Designing a minibinder against an Actinomyces acetyltransferase

The starting design is a helical minibinder of 93 residues, seated against a helix and a neighbouring strand of its target, the acetoin dehydrogenase E2 subunit dihydrolipoyllysine-residue acetyltransferase from Actinomyces.

Target sequence, possibly a single domain of the protein: MPDRRYPDGHTVHTRDGSGPGIVLLNGCALAAVGWDEVIAALPGRRIIAVDRPGRRGTSCTALPTLAGETRFLADLLRQTGRGPVIVVAHSMAAFQAEALARTRPGLVAGVVLVDPAVTAGSRVRGRIGAELAWRAADLLLGHELVRRPVARIWRRGLKAQTVRPELIDTSRWRQTWASRQSLAAGTAEWMAFPAQAAELERLREAQKAPAPVGAVIVEAPPPVPLVEAAVLHASFAATRLRRLPGCRHLTMVDAPDQVAEEIRLAAEASAAQAPGAVRAD

Starting binder sequence: MSEDVREVGYAIYSKGSRREAFKLYKRMGAKRFFDAVLRFLYERLSEDELDDMFRDLAAVARSKDREEVKRFFRKYGLKPLDDLADEFLDWLE

Co-folded model of the target and the binder:
Amino acid sequence: MPDRRYPDGHTVHTRDGSGPGIVLLNGCALAAVGWDEVIAALPGRRIIAVDRPGRRGTSCTALPTLAGETRFLADLLRQTGRGPVIVVAHSMAAFQAEALARTRPGLVAGVVLVDPAVTAGSRVRGRIGAELAWRAADLLLGHELVRRPVARIWRRGLKAQTVRPELIDTSRWRQTWASRQSLAAGTAEWMAFPAQAAELERLREAQKAPAPVGAVIVEAPPPVPLVEAAVLHASFAATRLRRLPGCRHLTMVDAPDQVAEEIRLAAEASAAQAPGAVRAD
Amino acid sequence: MSEDVREVGYAIYSKGSRREAFKLYKRMGAKRFFDAVLRFLYERLSEDELDDMFRDLAAVARSKDREEVKRFFRKYGLKPLDDLADEFLDWLE
């Protein structure tokens, strides 16, 4: 798939195809490789897979913000001019999907949330303190004696999140947890989680109405606390739940065909609601 | 871990008792209690029924109307929770 690197360190991988564009957004500490088998299960579809800074030879230079990531997506989609897209978001990227749908509804035709993160339990830390802590962590990750043990912890954490742990050790996956750049970026994203969750909560408070699109929520066990699930379901105009009991958190790795099926259904539903609906009278 | 769900099911469905439900609510607190109530439904309802439940719940959350909460409770067999309708709305926020 051709790719394009952006000045801020994002890399976007594209495949042309039919139907609405399908934007694939990685969860915290993950990369576009997590979507490989989902992409293979969507032949002929238009794909837009996003790697945040710290992947593909780029560096993360600051804690990512929800507004910043949302702005990048909005600018990317406006530049293509190919109509509204299906946004597919794993885990923490669910915050981006909802924020885009709320702030730029003309760009989003539908949403697929894959084992989405919730805002509950997020404690906002001082932003200056989080930035300083991350810069210290990034500096220390430059040293092999620090990086190697951290990489092992990260690798072990990834393996625990999938029923296919052997994939984490393949050369394609190793890049997500073995390099300084990937570890620094994943750390930045993890440290940014409470602030992004709080930013989304403020957006929800400012916009009483739900995001004006439908969302499919693909859920792996255990379920999030149901109060948080209820808040998430209330945040979209319509929702549908798909439970995948044999999966863990890396649901798109564990059940790529079932995730691809939900993406196809979302794309088909958006086409059926095409503008200029036929008048019966 | 399912102990909360089991206790809620017993108080609300087996006994059908407002008093027992209220006692359990006071002991567990709002967050733990209502999560267990919705988890009880989550474990028993089909995906199609859950789609309906979350749609109804979203409508209740938007309305902020205690009578809509009571209607939701009755639809899902939660009538013993009628006296907790305001607390349920507060929890949804």
């Amino acid at each position: 798939m051709p790719d394009r690197r952006y000045p801020d360190g994002h890399t976007v991988h594209t495949r042309d195809g039919s139907g609405p564009g399908i934007v694939l957004l990685n969860g915290c500490a993950l990369a576009a490789v997590g979507w490989d088998e989902v992409i293979a299960a969507l032949p002929g579809r238009r794909i837009i897979a996003v790697d945040r800074p710290g992947r593909r030879g780029t560096s993360c230079t600051a804690l990512p913000t929800l507004a910043g990531e949302t702005r990048f997506l909005a600018d990317l989609l406006r530049q293509t001019g190919r109509g509204p897209v299906i946004v597919v978001a794993h885990s923490m990227a669910a915050f981006q999907a909802e924020a885009l749908a709320r702030t730029r509804p003309g760009l989003v035709a539908g949403v697929v949330l894959v084992d989405p993160a919730v805002t509950a339990g997020s404690r906002v830390r001082g932003r200056i303190g989080a930035e300083l802590a991350w810069r210290a962590a990034d500096l220390l990750l430059g040293h092999e004696l620090v990086r190697r043990p951290v990489a092992r912890i990260w690798r072990r954490g990834l393996k625990a999140q999938t029923v296919r742990p052997e994939l984490i050790d393949t050369s394609r996956w190793r890049q997500t947890w073995a390099s300084r750049q990937s570890l620094a970026a994943g750390t930045a994203e993890w440290m940014a989680f409470p602030a992004q969750a709080a930013e989304l909560e403020r957006l929800r408070e400012a916009q009483k109405a739900p995001a004006p699109v439908g969302a499919v929520i693909v859920e792996a066990p255990p379920p999030v606390p149901l109060v948080e699930a209820a808040v998430l379901h209330a945040s979209f105009a319509a929702t549908r739940l798909r439970r995948l009991p044999g999966c863990r958190h890396l649901t798109m790795v564990d059940a790529p065909d079932q995730v691809a099926e939900e993406i196809r259904l979302a794309a088909e539903a958006s086409a059926a609601q095409a503008p200029g609906a036929v008048r019966a009278d | 871990m399912s102990e909360d769900v089991r206790e809620v099911g017993y108080a609300i469905y087996s006994k059908g008792s407002r008093r027992e439900a209220f006692k359990l609510y006071k002991r567990m607190g709002a967050k733990r209690f209502f999560d267990a109530v919705l988890r009880f439904l989550y474990e028993r309802l089909s995906e199609d029924e859950l789609d309906d439940m979350f749609r109804d719940l979203a409508a209740v959350a938007r309305s902020k109307d205690r009578e809509e909460v009571k209607r939701f409770f009755r639809k899902y067999g939660l009538k013993p929770l009628d006296d907790l309708a305001d607390e349920f709305l507060d929890w949804l926020e």

All structures and binding outcomes here are computed predictions, so experiments might show something different.

Binder residues L38, F54, L57, A58 and W91 cover the largely nonpolar target helix from L226 to A234. Binder residues Y42, L45, E47, L50 and D51 meet the target strand from R240 to R243 through packing and hydrogen bonds. Throughout, residues numbered above 200 belong to the target, and the others to the binder.

Q: In what direction, if any, would L57R move binding to the target?

A: Sharply downward, the prediction says. L57 rests against A230 on the target helix, whereas the arginine mutant cannot be placed reliably on the target. A long, charged side chain is probably a poor partner for alanine's small nonpolar surface. Leucine stays.

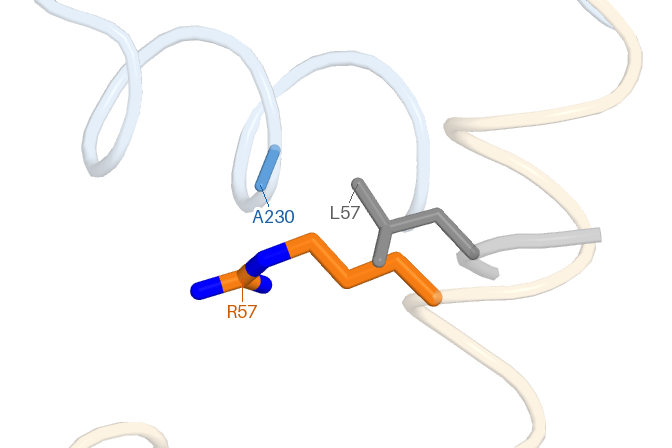
L57R beside target A230, with the old side chain in gray, the new one in orange and the target's residues in blue. Dashes in these pictures mark polar contacts in a single prediction; the discussion ignores those that don't recur across predictions.

Q: If the starting design acquires E47K, which way would binding move?

A: Far downward, by prediction. E47 makes a hydrogen bond to the backbone of target R243, and with lysine no dependable bound arrangement emerges. Reversing the charge plausibly removes a hydrogen bond acceptor and adds repulsion from an arginine-rich strand. The substitution is dropped.

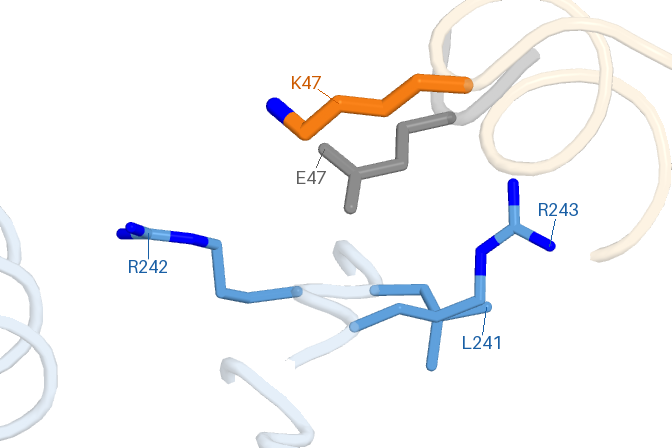
E47K with target residues L241, R242 and R243.

Q: Does E43Y leave the binder's affinity where it is?

A: No, predicted affinity increases greatly. E43 has no lasting contact with the target, and the tyrosine only grazes P223 in a target loop. Elsewhere, binder R55 gains a hydrogen bond to T239, and A58 shifts from A234 to A230. So light a touch does not readily explain so large a gain, though the binder may be settling differently. This mutant becomes the best design so far.

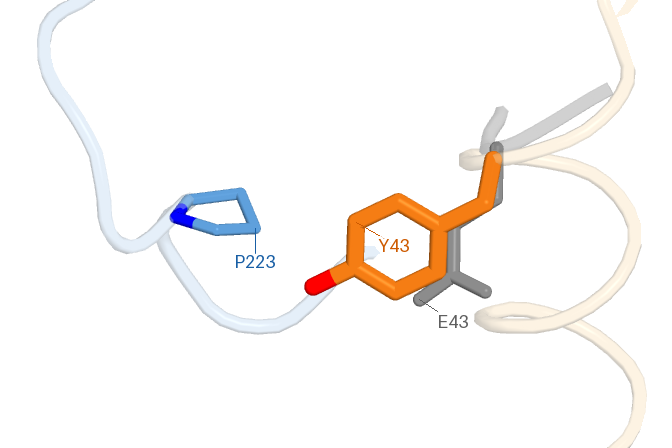
E43Y next to target P223.

Q: Does adding E47F reduce binding to the target?

A: Yes, it greatly reduces modelled binding. E47 now lies along L241, R242 and R243 and still bonds to the R243 backbone. The phenylalanine mutant has no trustworthy placement, perhaps because a bulky ring cannot replace that polar link. The design keeps E43Y alone.

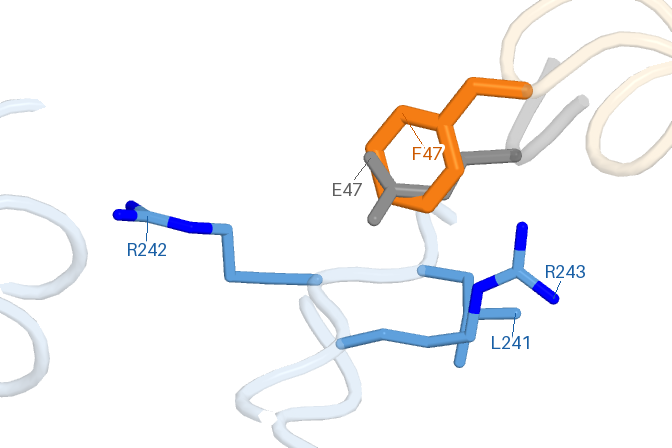
E47F alongside target L241, R242 and R243.

Q: In what direction, if any, would F54L move binding?

A: Upward, as computed. Leucine touches the same target helix residues as phenylalanine: L226, A229, A230 and H233. Binder R55 also gains a hydrogen bond to the backbone of A237. A smaller side chain that is still nonpolar may let the helices nest more comfortably. F54L is carried forward with E43Y.

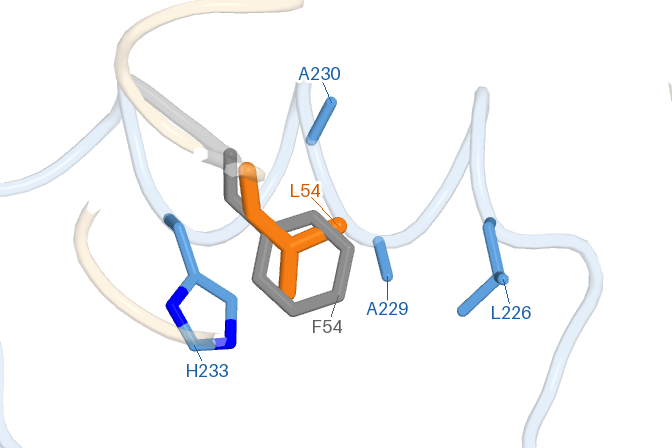
F54L among target residues L226, A229, A230 and H233.

Q: Suppose the best design so far acquires E47D. Which way would binding move?

A: Upward is the prediction. Aspartate preserves glutamate's packing along L241, R242 and R243 and its hydrogen bond to the R243 backbone, and it adds a salt bridge with R243. Being one carbon shorter, it seems to hold the negative charge where the arginine can pair with it. E47D joins E43Y and F54L.

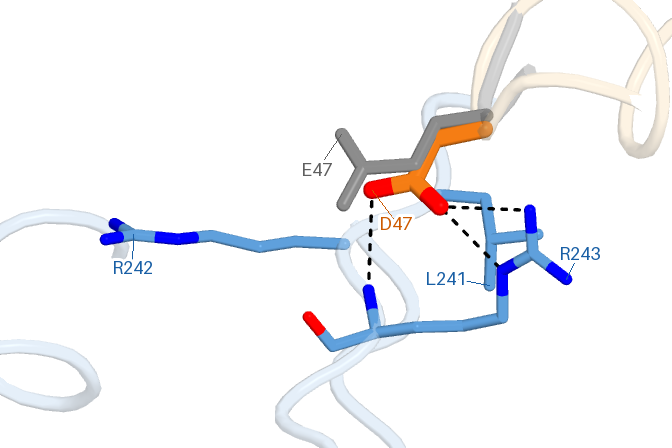
E47D with target L241, R242 and R243.

Q: Does R55P leave affinity intact?

A: No, predicted affinity drops. R55 leans on H233 and forms hydrogen bonds with T239 and the backbones of H233, F236 and A237, where the target helix gives way to a loop. Proline keeps none of these contacts, cannot donate hydrogen bonds and may distort the binder's helix. Other contacts rearrange: D51 moves from H233 and T239 to R240 and L241, D47 leaves R242, and Y42 bonds to E219. Arginine is retained.

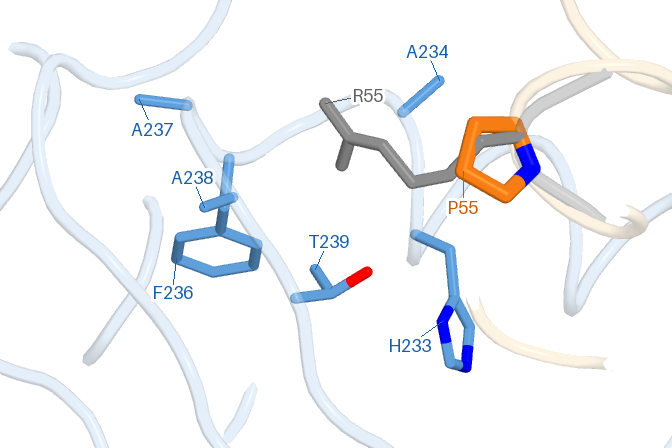
R55P with target residues H233, A234, F236, A237, A238 and T239.

Q: Does D51E reduce binding to the target?

A: Yes, it reduces computed binding. D51 sits against T239 and hydrogen bonds to it and to H233. Glutamate instead lies against R240 and L241 and bonds to the L241 backbone, while D47 loses its packing with L241 and R242, and R55 its packing with H233. The extra length appears to unsettle the neighbouring contacts, so aspartate stays.

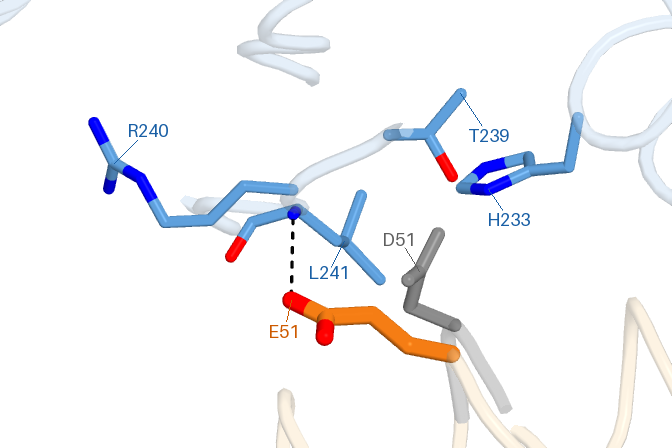
D51E near target H233, T239, R240 and L241.

Q: In what direction, if any, would R74K move binding?

A: In no clear direction; predicted binding stays about level. Neither arginine nor lysine makes a persistent target contact from here, and the charge is unchanged, which probably explains the indifference. The substitution is not kept.

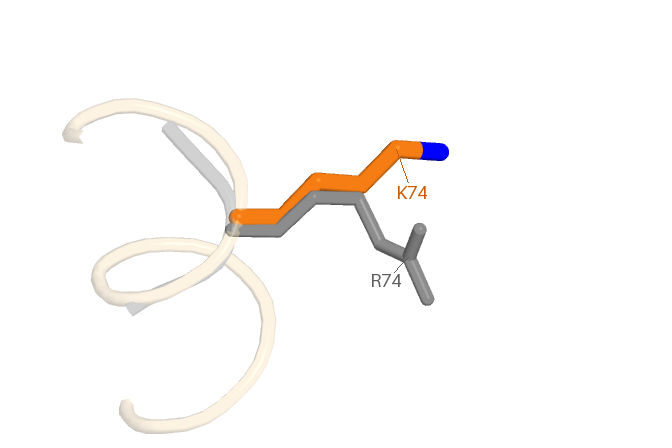
R74K, with no target residue close enough to be drawn.

Q: If the best design so far acquires D47M, which way would binding move?

A: Steeply downward, as modelled. Methionine still lies along L241, R242 and R243, but the salt bridge and hydrogen bond to R243 disappear. Binder L45 and L50 also lose their hold on R243, and L92 parts from V227, although Y42 gains a hydrogen bond to E219. Together with the lysine and phenylalanine mutants, this suggests that position 47 needs an acidic group and that packing alone is insufficient. D47 remains.

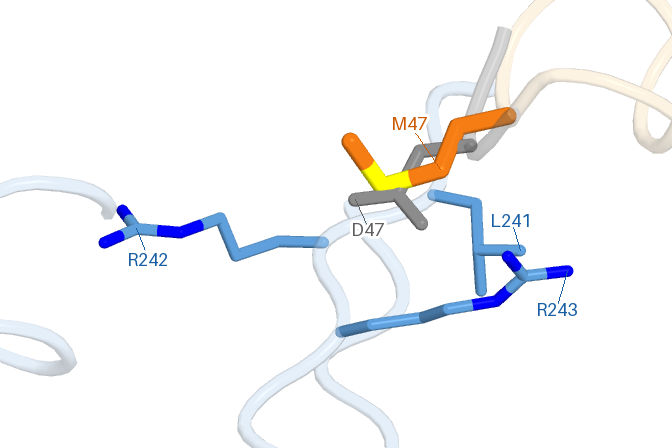
D47M beside target L241, R242 and R243.

Q: Does L54H leave affinity intact?

A: No, expected affinity falls a long way. L54 nestles among L226, A229, A230 and H233, while the histidine mutant finds no convincing seat on the target. Since the larger phenylalanine is accommodated here, burying polar ring nitrogens is a likelier problem than size. Leucine is kept.

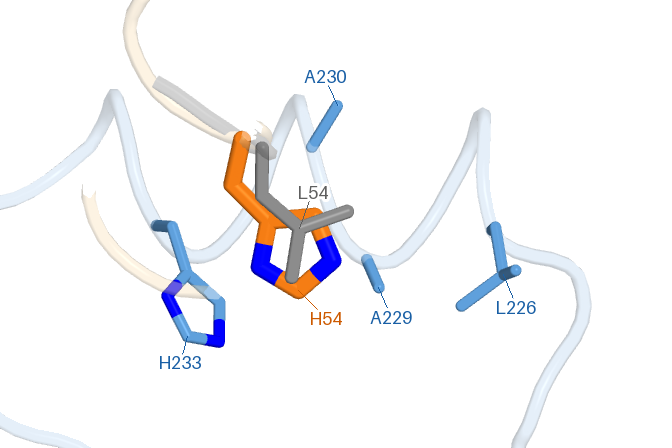
L54H laid onto the earlier design's pose, with target L226, A229, A230 and H233.

Q: Does A58H reduce binding to the target?

A: No, predicted binding roughly holds. Alanine touches A230, and histidine extends that contact to V231 and A234. There seems to be room for a larger side chain, but the wider contact brings no evident benefit. The design keeps alanine.

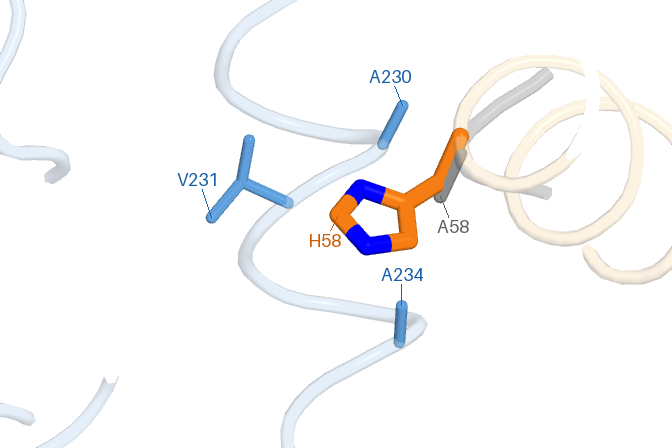
A58H with target residues A230, V231 and A234.

Q: In what direction, if any, would R62L move binding?

A: Neither way; computed binding more or less stays put. R62 only brushes A234, and leucine makes no lasting target contact. The position probably lies too near the rim of the interface to matter much, and the substitution is set aside.

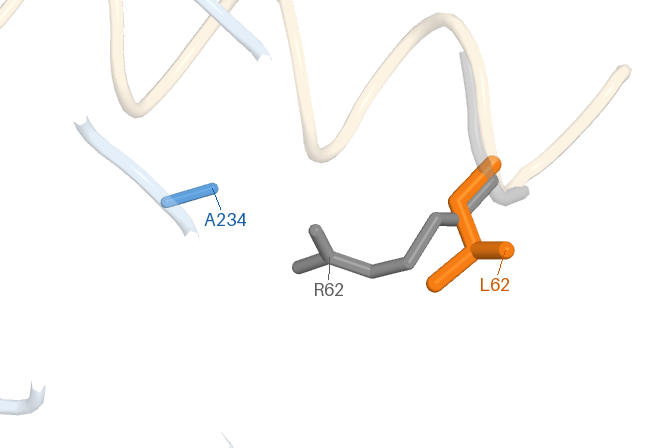
R62L near target A234.

Q: Suppose the best design so far acquires A58R. Where would binding go?

A: Probably nowhere; the prediction is essentially flat. Like histidine, arginine reaches beyond alanine's partner A230 to V231 and A234. The contrast with L57R suggests that a charged tip can escape into water from position 58 more easily than from its neighbour. Alanine again stays.

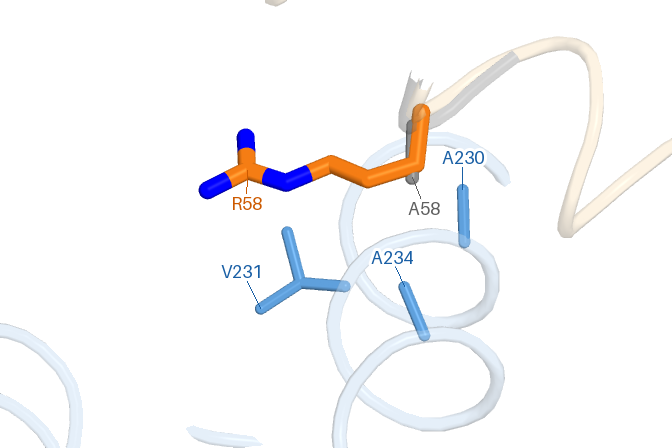
A58R alongside target A230, V231 and A234.

Q: Does L50F leave affinity intact?

A: No, modelled affinity drops severely. L50 fits against L241 and R243 on the target strand, and with phenylalanine the binder's position becomes uncertain. Both side chains are nonpolar, so the bulk and rigidity of the ring are the likely trouble. The substitution is discarded.

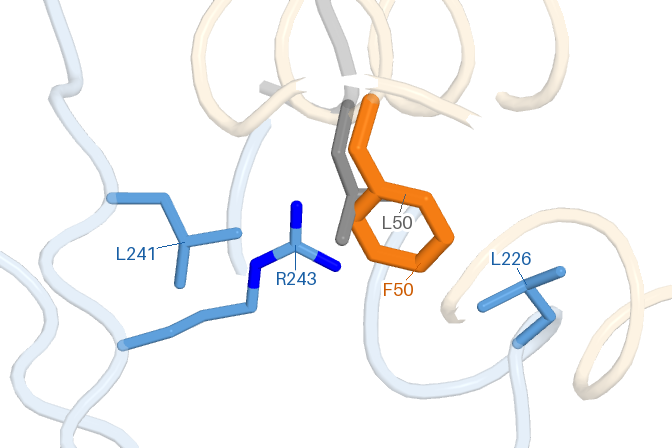
L50F among target residues L226, L241 and R243.

Q: Does L38R reduce binding to the target?

A: Yes, the predicted loss is large. L38 presses against L226 on the target helix, whereas the arginine mutant yields no reliable complex. Putting a long, charged side chain into a contact between leucines probably disrupts the hydrophobic packing. L38 stays.

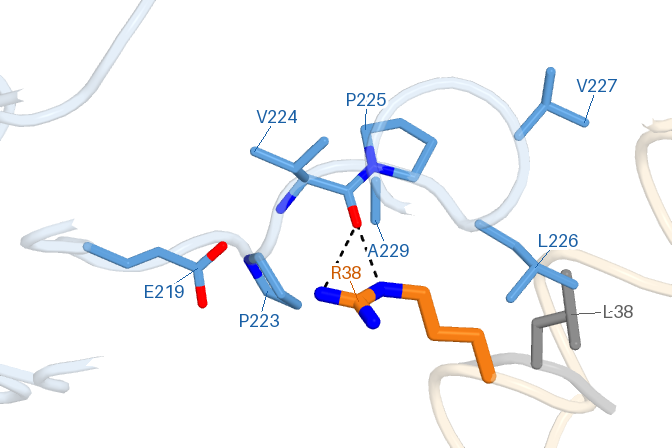
L38R with target E219, P223, V224, P225, L226, V227 and A229.

The best design overall carries E43Y, E47D and F54L. It is predicted to bind far better than the starting design, and its interface is modelled with confidence.

Final binder sequence: MSEDVREVGYAIYSKGSRREAFKLYKRMGAKRFFDAVLRFLYYRLSDDELDDMLRDLAAVARSKDREEVKRFFRKYGLKPLDDLADEFLDWLE

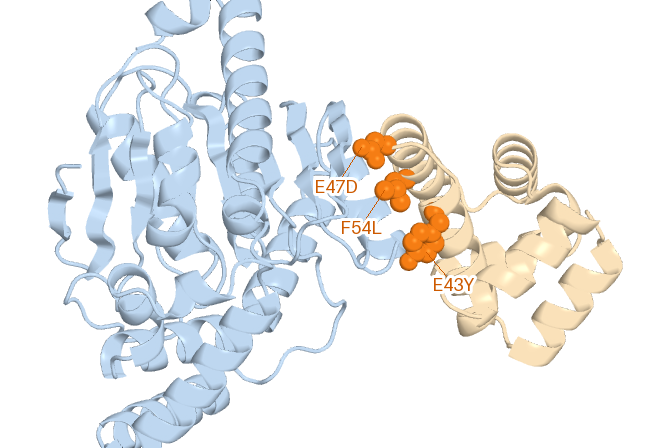
The whole final complex, with the target in pale blue, the binder in pale orange and the side chains that differ from the start as orange spheres.

Against the target helix, the predictions favor nonpolar side chains of moderate size: leucine at binder position 38 for L226, at 57 for A230, and at 54 for the patch formed by L226, A229, A230 and H233. Binder W91 and L92 cover V227, and Y42 spans P223, L226 and R243, though no mutant tests these positions. Tyrosine is strongly preferred to glutamate at 43, for reasons the contacts leave unclear.

Along the target strand and the loop before it, the predictions favor precisely placed polar groups: aspartate at 47 to pair with R243, aspartate at 51 for H233 and T239, and arginine at 55 to donate hydrogen bonds to the target backbone. Among them, leucine at 50 supplies packing against L241 and R243.

The changes to avoid, by these predictions, are arginine at 38 or 57, histidine at 54, phenylalanine at 50, a longer acid at 51, proline at 55 and loss of the acid at 47. Positions 58, 62 and 74 tolerate the substitutions tried but gain nothing clear from them.